# Substitutions in a minibinder against an NlpC/P60 family protein

Our target was an NlpC/P60 family protein from Geodermatophilaceae.

Target sequence: MALTPLPALAAPAAAPVAVQSAAVVAPTAAAQVAVDTALAQLGKPYVWGAAGPNGFDCSGLTQYAYGAAGIGLPHSSRMQAGVGALVAHGDLQPGDLVFFYSPISHVGIYIGNGQMVHAPTSGDVVKVTDIGYMPFSGARRLA

Starting minibinder: QSRLERELDRMLRIAERNGLVDADAVARFRKLKGGPASIIRRLKRALKKAPTPRDGMEEVLRQ

Predicted starting complex, target first:
Amino acid sequence: MALTPLPALAAPAAAPVAVQSAAVVAPTAAAQVAVDTALAQLGKPYVWGAAGPNGFDCSGLTQYAYGAAGIGLPHSSRMQAGVGALVAHGDLQPGDLVFFYSPISHVGIYIGNGQMVHAPTSGDVVKVTDIGYMPFSGARRLA
Amino acid sequence: QSRLERELDRMLRIAERNGLVDADAVARFRKLKGGPASIIRRLKRALKKAPTPRDGMEEVLRQ
């Protein structure tokens, strides 16, 4: 049985996957920092009104991640939906903020392949989720 | 009781800030029977059970 290394992107206690999945590659250095920072938070609890380092709500996670890249975001998914450049669903790239519901009430960071990292809801943890299971409302590119 | 009122106010401000409720819904929460302690308990329970935070907020307003 072959052993595989489990980097920070994958949880170290998970059942061995024979080969590590490809790293998320973002189009700019700032977007890469935001993606890497958000993924480093996997497994941390959703906490109502929190913005890290020990727990997050949805917009707190995105604020924390982009804060590590030197980009300040308001701690509000509604306000975040008005910053940066508008991005069409078909043009999503890793690092883009993805927004859901009408009116907007949720945000995550796109990581490619139809997936985002986000802090979903009370009782849950920061996790990777397929964006196709939520009602997409828009996207913004900060870097 | 003053502590519980402040806790409820914080929960509602966070909800409004994140687009989960508008000002009219906040006012409706404040009119719910049972007082702050009851409303907080119902909110915490609903937010934990519901598929989304918005669904949890709406469930309590329907009660």

Every structure and binding effect described here was predicted by computation, not measured in a laboratory.

## Ala15Tyr

We began with Ala15Tyr in the binder's first helix, and predicted binding was reduced. The alanine had rested against the target's Trp48, whereas the tyrosine variant could not be placed reliably. Perhaps there was too little room for a second ring.

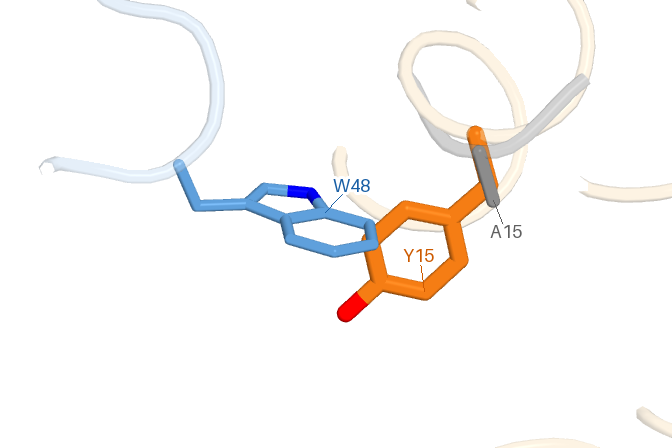
Ala15Tyr overlaid on the earlier pose near the target's Trp48, with the old side chain gray, the new one orange and target residues blue. These views use one predicted model apiece and draw its polar contacts as dashes; the discussion ignores those that don't recur across predictions.

## Val21Gln

Val21Gln, in a binder loop, ranked worse. The valine had made no consistent contact with the target, yet glutamine left the binding pose uncertain. The contacts did not explain this result.

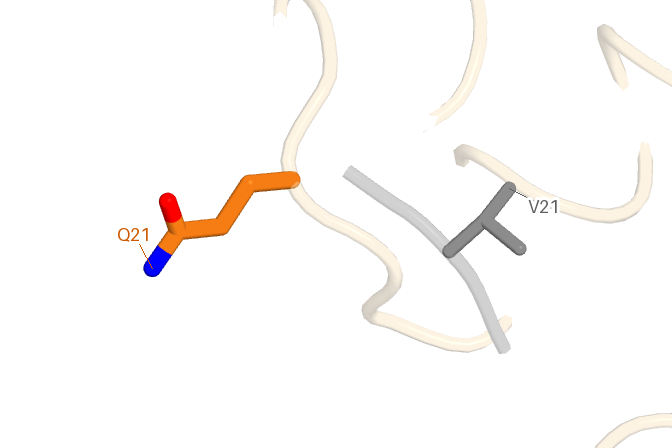
Val21Gln overlaid on the earlier pose, with no target residue near enough to draw.

## Leu20Ile

Next door in the loop, Leu20Ile improved predicted binding and gave us a new working design. Leucine had touched the target's Trp48 and Ser105, while isoleucine kept only Trp48. However, the binder's Pro53 and Met57 now also met that tryptophan, so the gain may have come from fuller burial of its ring.

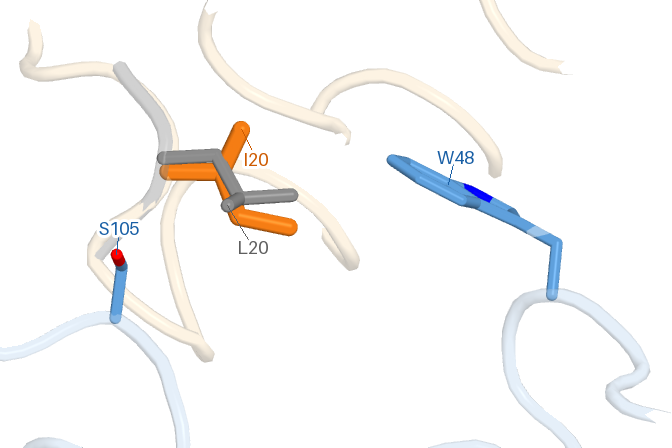
Leu20Ile with the target's Trp48 and Ser105.

## Ile14Asp and Ala15Phe

This step paired Ile14Asp with Ala15Phe in the first helix, and the predicted effect was strongly negative. Both original residues had lain against the target's Trp48, with Ile14 also reaching the target's Gly49. No dependable pose remained. Either a charge or a bulky ring could have disturbed this nonpolar patch, but we could not separate the two.

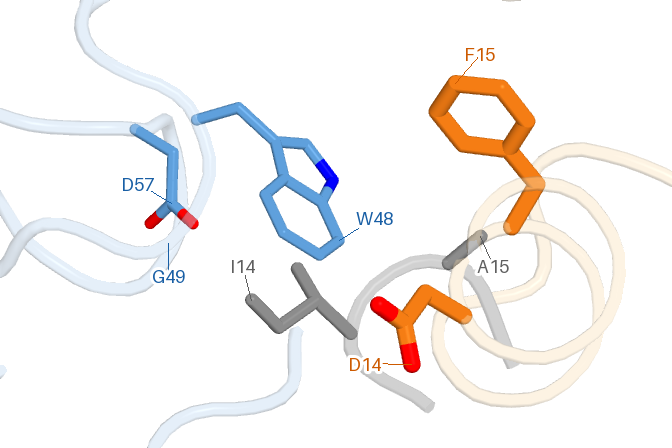
Ile14Asp and Ala15Phe with the target's Trp48, Gly49 and Asp57.

## Pro53Thr

Pro53Thr, in the binder's fourth helix, ranked far worse. Proline had sat against the target's Trp48 and Thr121, and with threonine the model could not settle on a placement. The exchange trades a rigid ring for a small polar side chain, and this version of the binder apparently did not accommodate it.

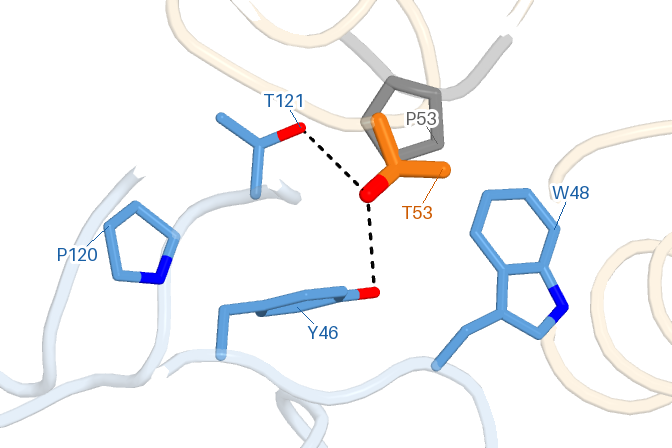
Pro53Thr with the target's Tyr46, Trp48, Pro120 and Thr121.

## Asn18Gln

The calculation strongly disfavored Asn18Gln in the first helix. Asparagine had hydrogen-bonded to the target's Asp57, Ser59 and Ser77, and the glutamine variant had no trustworthy pose. Both residues carry an amide, so the extra methylene probably spoiled a closely spaced polar fit.

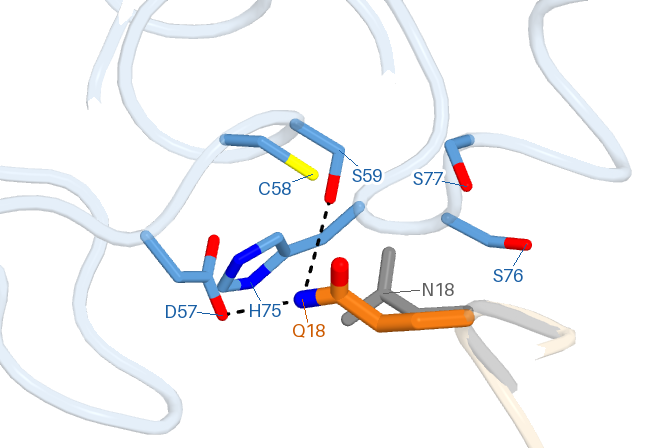
Asn18Gln with the target's Asp57, Ser59, His75 and Ser77.

## Ile20Asp

Back in the loop, Ile20Asp was predicted to be very harmful. Isoleucine had leaned on the target's Trp48, and aspartate left the binder's placement in doubt. Burying a carboxylate means stripping away its water, a cost that an aromatic neighbor was unlikely to repay.

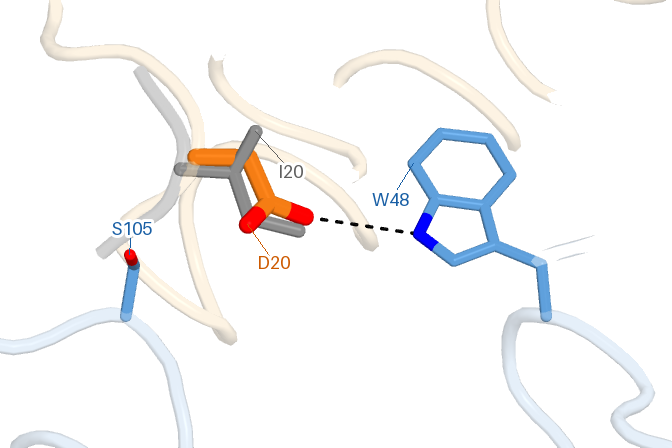
Ile20Asp with the target's Trp48 and Ser105.

## Leu43Met

Leu43Met, in the binder's third helix, ranked better and was carried forward. Neither side chain touched the target consistently, and the binder's Pro53 and Met57 actually lost their contacts with the target's Trp48. The flexible methionine may have adjusted the binder's internal packing, but the interface offered no clear explanation.

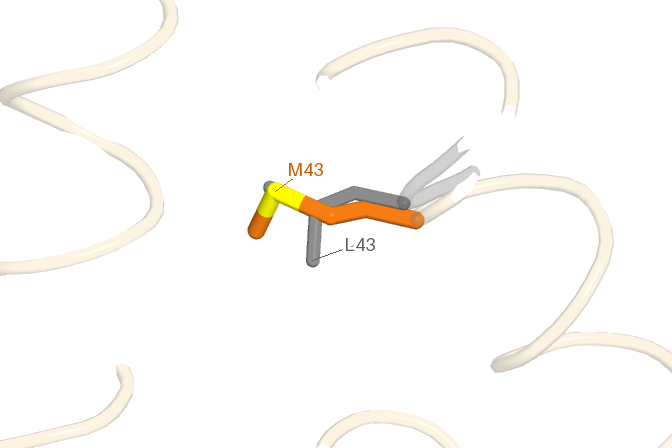
Leu43Met, with no target residue within drawing range.

## Asn18Gln with Met43 present

On this working design, Asn18Gln greatly reduced predicted binding. This time we had a pose to inspect. Glutamine kept the hydrogen bonds to the target's Asp57 and Ser59, and its own backbone still bonded to the target's Ser77, but the bond to that serine's backbone was gone. Again, the shorter amide seemed to fit better.

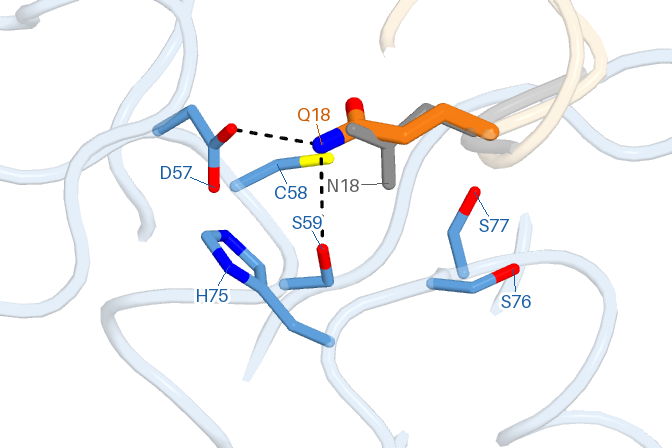
Asn18Gln with the target's Asp57, Ser59, Ser76 and Ser77.

## Pro53Thr with Met43 present

Pro53Thr on the same working design ranked far worse. Proline's partner here had been the target's Thr121, and threonine gave no reliable pose. Methionine at binder position 43 was evidently not enough to make this exchange acceptable.

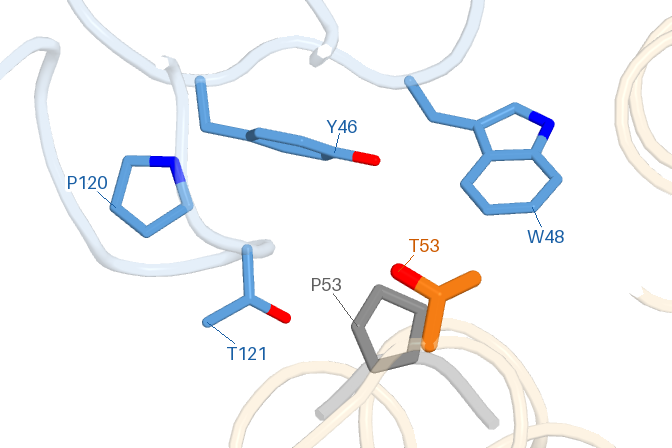
Pro53Thr with the target's Tyr46, Trp48, Pro120 and Thr121.

## Gly19Val and Leu47Phe

Together, Gly19Val in the loop and Leu47Phe in the third helix had a strongly negative predicted effect. Glycine had only grazed the target's Arg78, Ile104 and Ser105, while leucine had pressed against its Trp48. The variant could not be positioned with confidence. Valine might have strained the loop, or phenylalanine might have crowded the tryptophan; neither was tried alone.

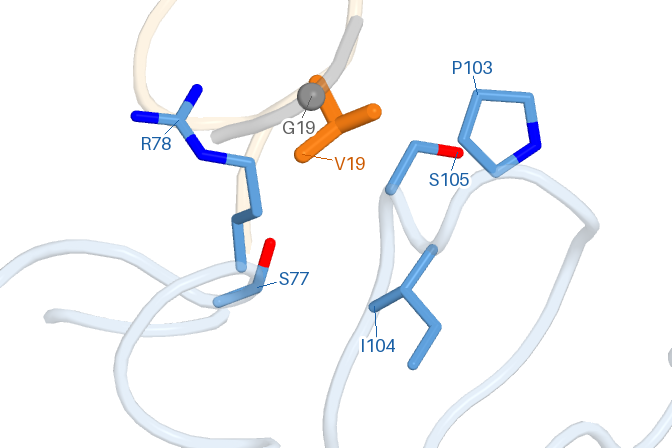
Gly19Val overlaid on the earlier pose near the target's Ser77, Arg78, Ile104 and Ser105.

## Arg54Glu

Arg54Glu, a charge reversal in the fourth helix, was heavily disfavored by the calculation. Arginine had lain along the target's Pro103, hydrogen-bonding to its backbone and to the target's Ser105. With glutamate, the pose became uncertain. A shorter, negative side chain cannot donate a hydrogen bond to a backbone carbonyl, which may explain the loss.

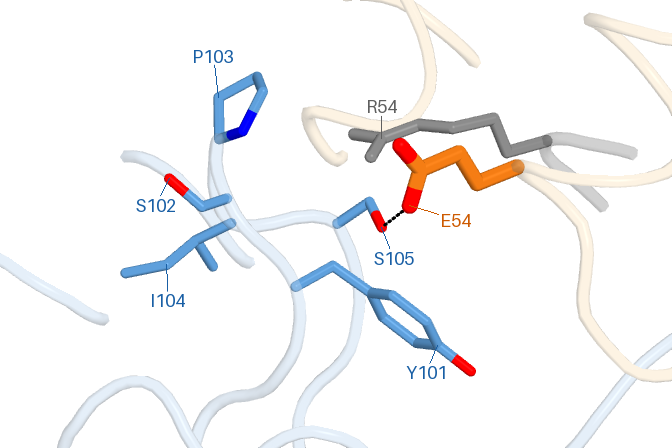
Arg54Glu with the target's Tyr101, Ser102, Pro103 and Ser105.

## Thr52Asp

In the loop before that helix, Thr52Asp was predicted to be very harmful. Threonine had only brushed the target's Tyr101 and Thr121, yet aspartate left no dependable placement. A charge may have been unwelcome here, though such light contacts hardly accounted for so large an effect.

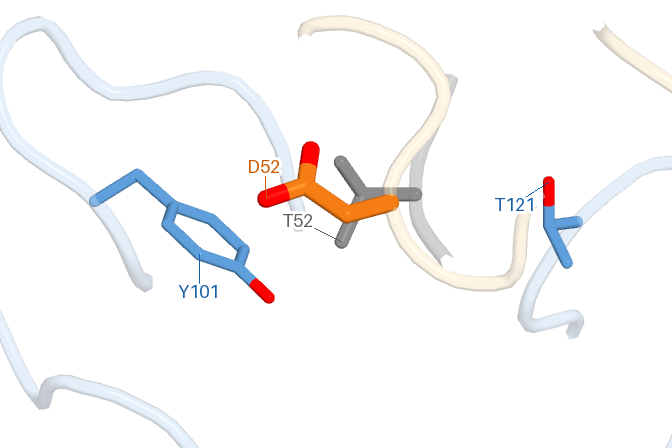
Thr52Asp overlaid on the earlier pose near the target's Tyr101 and Thr121.

## Ile20Phe

Ile20Phe, in the loop after the first helix, improved predicted binding and was kept. Where isoleucine had touched only the target's Trp48, phenylalanine also reached its Ser105, and the binder's Met57 returned to the tryptophan. Taken with the aspartate result, this suggested a pocket suited to nonpolar side chains, with room for a ring.

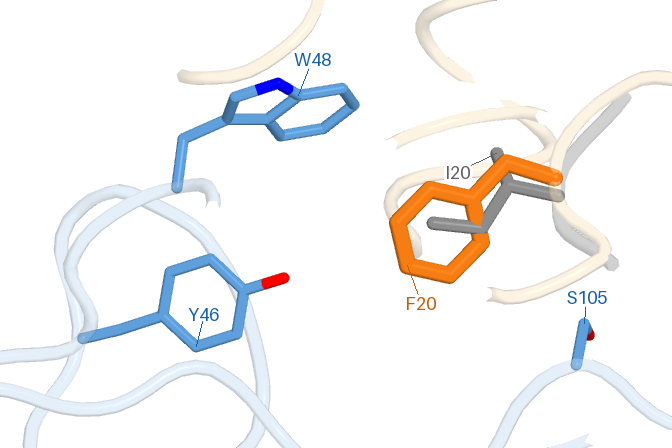
Ile20Phe with the target's Tyr46, Trp48 and Ser105.

## Pro53Asp

With Pro53Asp in the fourth helix, the design ranked far worse. Proline had simply rested on the target's Thr121. Aspartate hydrogen-bonded to the target's Tyr46, Thr121 and Ser122 and packed against its Tyr46 and Trp48, while the binder's Arg17 lost a hydrogen bond to the target's His75. Notice that more contacts did not mean a better prediction, possibly because burying the charge cost more than they returned.

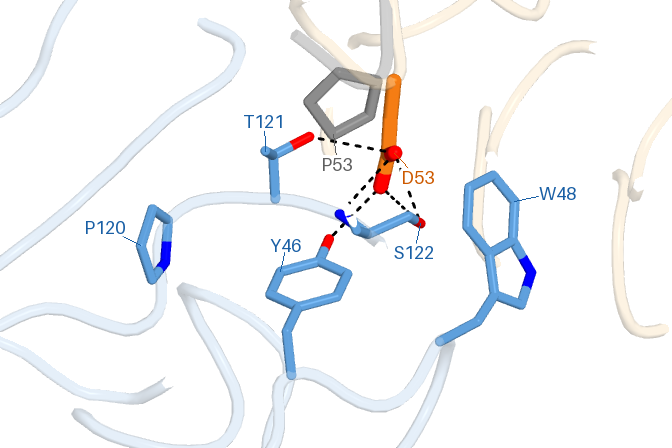
Pro53Asp with the target's Tyr46, Trp48, Thr121 and Ser122.

## Ile14Val and Pro53Thr

This step combined Ile14Val in the first helix with Pro53Thr in the fourth. The predicted effect was positive, and the pair entered the working design.

Valine held on to the target's Trp48 but gave up its Gly49. Threonine exchanged proline's contact with the target's Thr121 for packing on Trp48, a hydrogen bond to Tyr46 and a backbone-to-backbone bond with Pro120. Meanwhile, the target's His75 switched partners from the binder's Arg17 to its Asn18, which also gained a backbone-to-backbone bond with the target's Ser77.

Remember that Pro53Thr alone had twice ranked far worse. The smaller Val14, the Phe20 acquired since, or both may have let the binder sit differently. Neither substitution in this pair could take the credit alone.

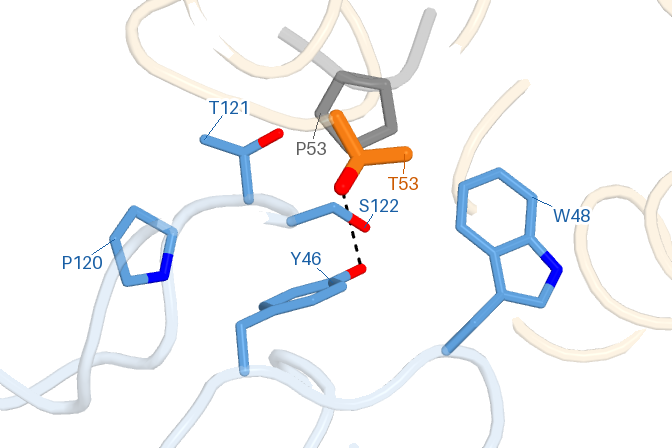
Pro53Thr with the target's Tyr46, Trp48, Pro120 and Thr121.

## The resulting design

That step gave the best design overall, carrying Ile14Val, Leu20Phe, Leu43Met and Pro53Thr relative to the start. It ranked far better than the starting binder, and its interface was predicted with confidence.

Final sequence: QSRLERELDRMLRVAERNGFVDADAVARFRKLKGGPASIIRRMKRALKKAPTTRDGMEEVLRQ

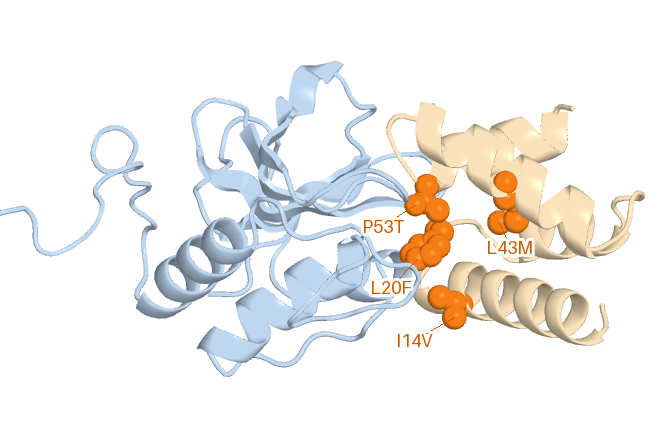
The whole final complex, with the target pale blue, the binder pale orange and side chains that differ from the start as orange spheres.

## What this target wants from a binder

Above all, the predictions favored a nonpolar enclosure for the target's Trp48. In the final model, the binder's Met11, Val14, Phe20, Met43, Leu47, Thr53 and Met57 all packed against it. Phenylalanine was the best residue tried at position 20, and both variants with a ring at position 15 fared worse than alanine, though one carried a second substitution.

They also favored a short amide at binder position 18, where asparagine finally bonded to the target's Asp57, His75 and Ser77. Around it, the backbones of the binder's Glu16, Arg17 and Gly19 bonded to the target's Arg78, Ser76 and Ser77, respectively.

At the target's Tyr101, the final model placed hydrogen bonds from the binder's Thr52 and Asp55, with the long side chain of its Arg54 packed alongside. At binder position 53, a neutral threonine bonding to the target's Tyr46 was favored only with Val14 and Phe20 present; otherwise proline was preferred.

The calculations argued against lengthening the binder's Asn18, replacing its Val21 with glutamine, or introducing acidic residues at positions 20, 52, 53 and 54, even when they added hydrogen bonds.